The binder, an antibody Fv, covered a patch of a bacterial CBS domain-containing protein where the two ends of the target chain lay close together. The patch was largely hydrophobic around the N-terminus, with basic residues in the neighbouring stretches.

Target sequence: MSLLAIMTPRTRLVTTTGEANLASLRAVFSQARFQHVPVVDSMDRVVGIVSVKDYFKELSPMMEAASEQAIGLMMRSRKVSQVMSAPVFTVAPETSIRQAASTLVERNISCLLVTDAQQRLLGLVSWKDLMKAALLAKPKPAQPPA

Starting design: VH: QVQLQESGPGLVKPSETLSLTCTVSGFSLSSYNAHWVRQAPGKGLEWLGVIDEGGLAFDNTPFTSRLTISVDTSKNQFSLKLSSVTAADTAVYYCARGQPVALDHWGQGTLVTVSS VL: EIVLTQSPDFQSVTPKEKVTITCRASWSVSVLLHWYQQKPDQSPKLLIKHATTLQSGIPSRFSGSGSGTDFTLTINSLEAEDAATYYCQQMSYLQMTFGQGTKLEIK

All structures here were computed, and every statement about binding is a prediction from those models, not a measurement. Numbering is sequential along each chain; binder residues are marked VH or VL, and unmarked residues belong to the target.

In the starting model, Met1 was surrounded by VH Asn33, VH Val50, VH Asp52, VH Phe58 and VL Leu94. CDR-H3 lay against Ser2, Leu4 and Ala5, CDR-L1 met Thr11 and Arg12, and CDR-H2 ran alongside Lys138.

## Step 1: VH Glu53Asp and VH Leu56Asp

The predicted effect of VH Glu53Asp with VH Leu56Asp was unfavorable. In CDR-H2, the glutamate had hydrogen-bonded to the Met1 backbone, while the leucine only grazed Ala137 and Lys138. The variant could not be placed reliably on the target. A shorter acid may have fallen short of Met1, but the two changes were not separated, and the starting design remained the baseline.

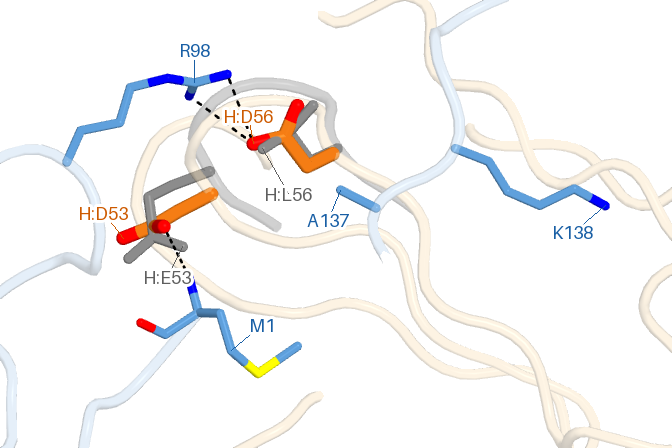
VH Glu53Asp and VH Leu56Asp near Met1, Ala137 and Lys138, with old side chains gray, new ones orange and target residues blue. Here and below, any dashes link polar atoms that lie close in one sampled model; the discussion ignores those that don't recur across predictions.

## Step 2: VL Trp27Gln and VL Tyr93Asp

Together, VL Trp27Gln and VL Tyr93Asp were computed to reduce affinity. Both rings, in CDR-L1 and CDR-L3 respectively, had rested against Arg12, and the tyrosine had also hydrogen-bonded to it and paired backbones with Ala5. No dependable model of the new complex emerged. Aromatic faces suit arginine, so losing both at once may have been costly.

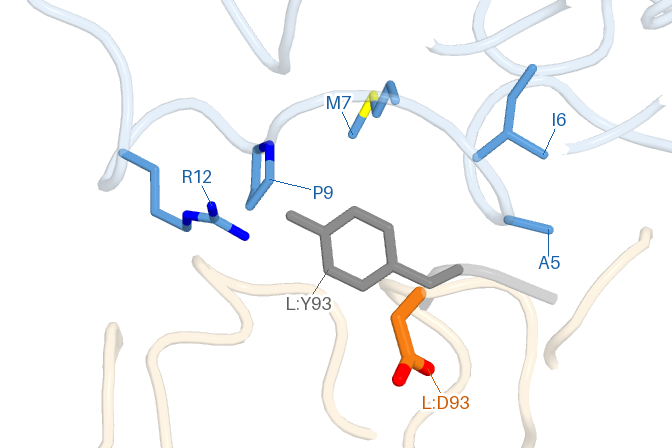
VL Tyr93Asp laid onto the baseline pose, near Ala5, Pro9 and Arg12.

## Step 3: VL Ser30Arg and VL Ser92Glu

The binder bearing VL Ser30Arg and VL Ser92Glu was predicted to engage the target less tightly than the baseline. The CDR-L1 serine had brushed Pro9, Arg10 and Thr11, and the CDR-L3 serine had brushed Ala5. With the new pose uncertain, I could only infer that long, charged side chains crowded these sites, or that Arg10 repelled the added arginine.

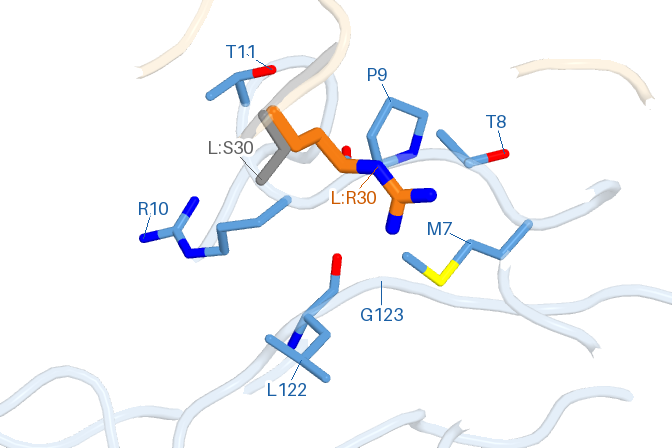
VL Ser30Arg superimposed on the baseline pose, beside Pro9, Arg10 and Thr11.

## Step 4: VL Ser30Thr

With VL Ser30Thr in place, the modelled binder appeared to underperform the baseline. Threonine added just a methyl group near Pro9, Arg10 and Thr11, yet no convincing pose was found. Branching may have disturbed the loop, but the serine's faint contacts did not explain the result.

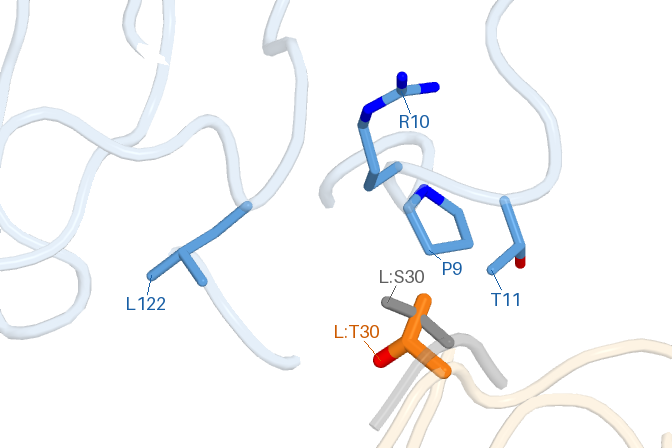
VL Ser30Thr with Pro9, Arg10, Thr11 and Leu122.

## Step 5: VL Ser28Arg

VL Ser28Arg had an unfavorable effect on predicted binding. This CDR-L1 serine had hydrogen-bonded to Thr11, whereas the arginine's contacts could not be assigned. It probably gave up that bond while bringing positive charge close to Arg12.

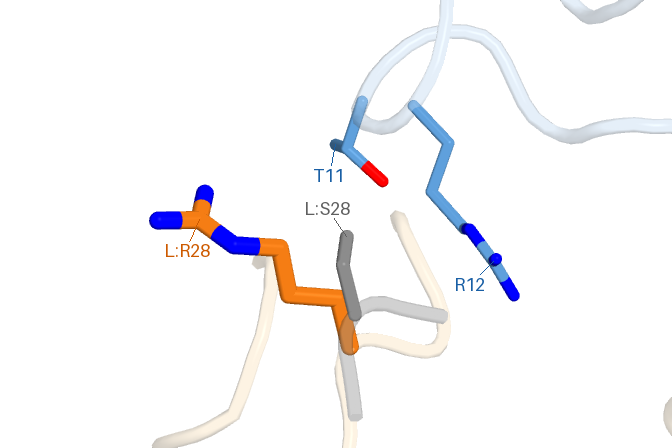
VL Ser28Arg beside Thr11 and Arg12.

## Step 6: VL Ser28Asp and VL Leu94Glu

The calculation classed VL Ser28Asp with VL Leu94Glu as affinity-reducing. Besides the serine's bond to Thr11, this put at risk the CDR-L3 leucine's packing against Met1, Ile6, Ala133 and Leu136 and its backbone bond to Ala5. The variant had no trustworthy pose. Burying a carboxylate among those hydrophobic residues seemed the likelier problem, although neither change was tested alone.

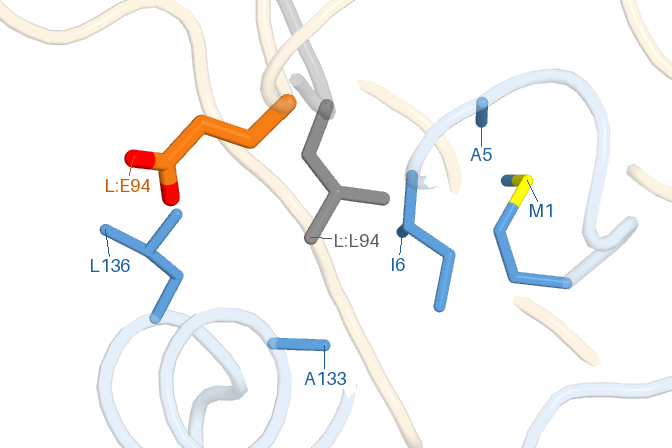
VL Leu94Glu laid onto the baseline pose, among Met1, Ile6, Ala133 and Leu136.

## Step 7: VH Phe58Ile and VH Pro100Ser

Carrying VH Phe58Ile and VH Pro100Ser, the binder was expected to hold the target less tightly than the baseline. The CDR-H2 phenylalanine had bridged Met1, Leu136 and Ala137, and the CDR-H3 proline had sat against Ser2 and Leu4. The new arrangement was unresolved, but both replacements offered less nonpolar surface, which plausibly loosened the packing.

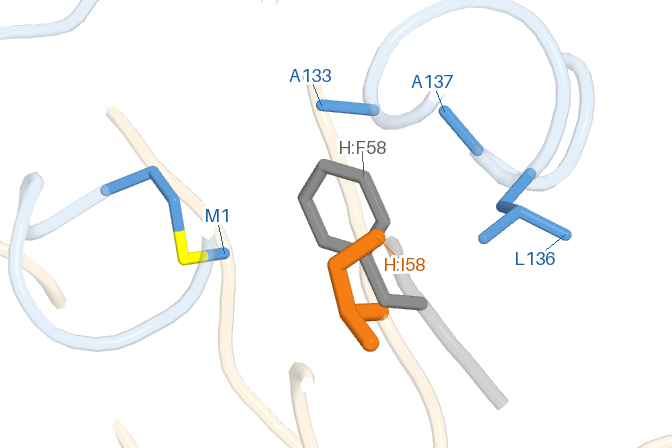
VH Phe58Ile facing Met1, Leu136 and Ala137.

## Step 8: VH Phe58Ser

With VH Phe58Ser alone, the binder fell behind the baseline in predicted binding. It could not be positioned with confidence, and a small polar serine presumably could not fill the ring's space between Met1, Leu136 and Ala137. This single change argued that the phenylalanine mattered in itself. The baseline was still the starting design.

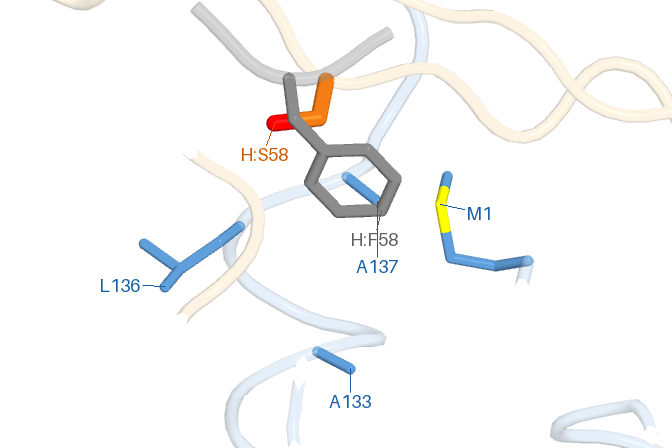
VH Phe58Ser with Met1, Ala133, Leu136 and Ala137.

## Step 9: VH Val50Phe and VL Leu32Trp

The computed effect of VH Val50Phe with VL Leu32Trp was unfavorable. The CDR-H2 valine had touched Met1, and the CDR-L1 leucine had touched Leu4. Both replacements stayed hydrophobic, yet no reliable complex resulted, suggesting that at least one site lacked room for an aromatic ring.

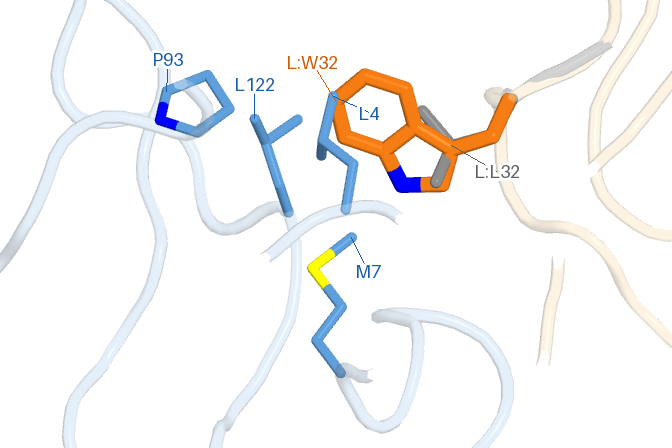
VL Leu32Trp superimposed on the baseline pose, near Leu4, Met7 and Pro93.

## Step 10: VL His50Glu and VL Met91Trp

VL His50Glu and VL Met91Trp were jointly predicted to lower affinity. The CDR-L2 histidine had only skimmed Leu4, while the CDR-L3 methionine had leaned on Ala5. The model left the new contacts uncertain. Either a charge beside Leu4 or a rigid indole in place of a flexible methionine could have been responsible.

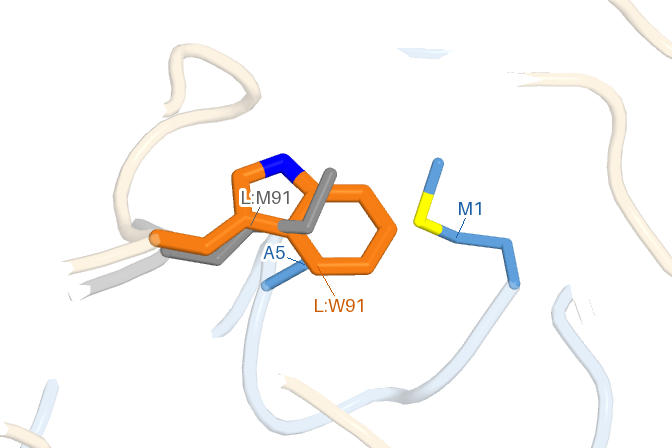
VL Met91Trp next to Met1 and Ala5.

## Step 11: VH Ala57Glu

The binder bearing VH Ala57Glu was predicted to engage the target more tightly than the baseline. The CDR-H2 alanine had held Lys138 only through a backbone hydrogen bond. Glutamate kept that bond, lay along the lysine and formed a salt bridge with it. These gains apparently outweighed the lost packing of VH Asp59 on Lys138 and of VL Met91 on Ala5, and the change was carried forward.

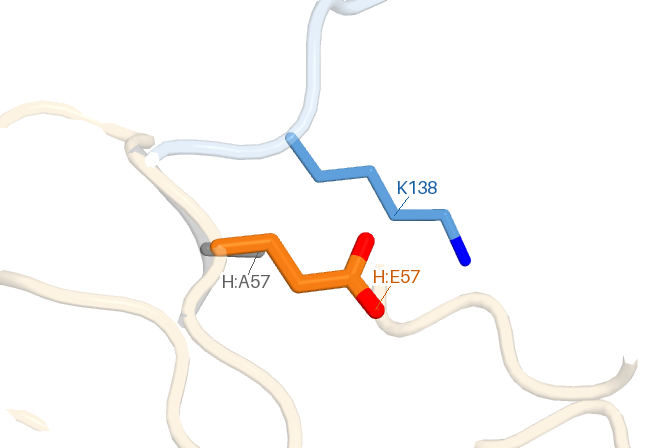
VH Ala57Glu alongside Lys138.

## Step 12: VL Tyr93Asn

With VL Tyr93Asn in place, the modelled binder appeared to outbind the new baseline. Asparagine gave up the tyrosine's hydrogen bond to Arg12 but preserved the backbone pairing with Ala5. Meanwhile, VL Ser30 gained a backbone hydrogen bond to Thr11, and VL Met91 returned to Ala5, so the smaller residue may have let the VL loops settle closer. The similarly sized aspartate in step 2 had differed in being charged and in accompanying the loss of VL Trp27. The asparagine was kept.

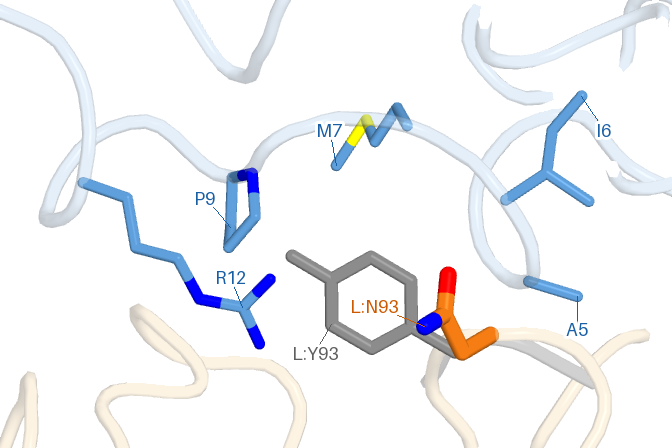
VL Tyr93Asn near Ala5, Pro9 and Arg12.

## Step 13: VH Glu57Thr and VH Pro100Leu

VH Glu57Thr with VH Pro100Leu had a favorable effect on predicted binding. Threonine retained the backbone bond to Lys138 without the glutamate's packing or salt bridge, and VH Asp59 again lay against that lysine. In CDR-H3, the proline had by then been resting only on Ser2, whereas leucine reached Leu4 and Glu94. That longer reach may have paid for the lost salt bridge, but neither change could be credited separately. Both entered the baseline.

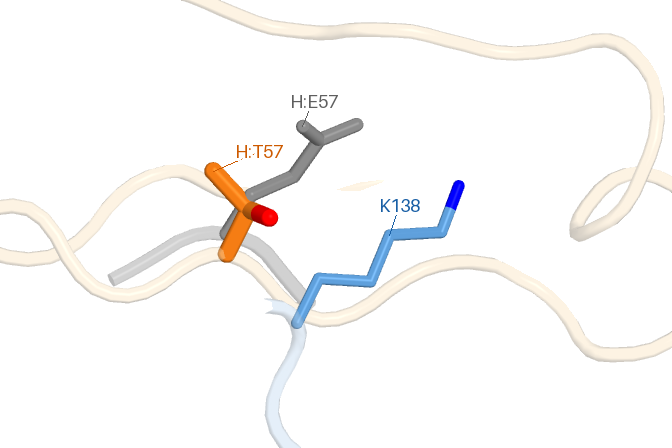
VH Glu57Thr beside Lys138.

## Step 14: VL Ser28Leu and VL Val29Ile

The pair VL Ser28Leu and VL Val29Ile was computed to enhance affinity. Leucine traded the serine's hydrogen bond to Thr11 for packing against Thr11 and Arg12, keeping a backbone bond to Arg12 already present in the baseline. Isoleucine, like valine, made only glancing contact, and VL Ser30 lost some packing against Thr11. The leucine may have suited the nonpolar parts of Thr11 and Arg12 without the charge introduced in steps 5 and 6, though isoleucine could also have helped shape the loop. Both were retained.

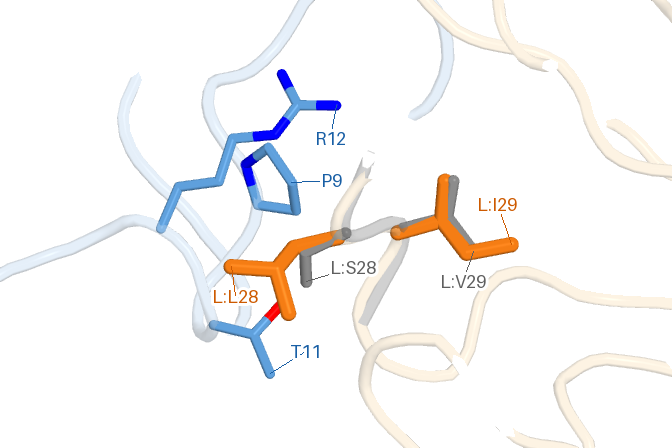
VL Ser28Leu and VL Val29Ile with Pro9, Thr11 and Arg12.

## The resulting design

The best design came from step 14 and was predicted to bind far better than the start, with a confidently modelled interface. Relative to the start, it carried VH Ala57Thr, VH Pro100Leu, VL Ser28Leu, VL Val29Ile and VL Tyr93Asn.

Final design: VH: QVQLQESGPGLVKPSETLSLTCTVSGFSLSSYNAHWVRQAPGKGLEWLGVIDEGGLTFDNTPFTSRLTISVDTSKNQFSLKLSSVTAADTAVYYCARGQLVALDHWGQGTLVTVSS VL: EIVLTQSPDFQSVTPKEKVTITCRASWLISVLLHWYQQKPDQSPKLLIKHATTLQSGIPSRFSGSGSGTDFTLTINSLEAEDAATYYCQQMSNLQMTFGQGTKLEIK

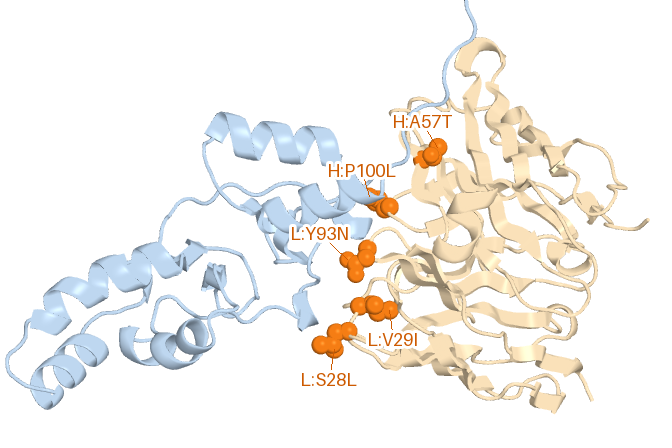
The whole final complex, with the target pale blue, the binder pale orange and side chains that differ from the start as orange spheres.

## What the target asked of a binder

The predictions favored a hydrophobic enclosure for Met1, with an aromatic ring at VH 58 and leucine at VL 94 also reaching Leu136. Aliphatic residues at VH 100, VH 101 and VL 32 covered Leu4. Along Thr11 and Arg12, the favored combination was tryptophan at VL 27, leucine at VL 28 and a small serine at VL 30.

Backbone hydrogen bonds tied VL 93 and VL 94 to Ala5, and VH 57 to Lys138. Asparagine was preferred to tyrosine at VL 93, while VH 57 accepted glutamate or threonine, with VH Asp59 supplying a salt bridge to Lys138. VH Asp52 and VH Glu53 held the Met1 backbone.

The models argued most directly against serine at VH 58, arginine at VL 28 and threonine at VL 30. Less certainly, because those changes came in pairs, they discouraged burying charge at VL 94, removing both rings from Arg12, and forcing aromatic bulk into VH 50, VL 32 or VL 91.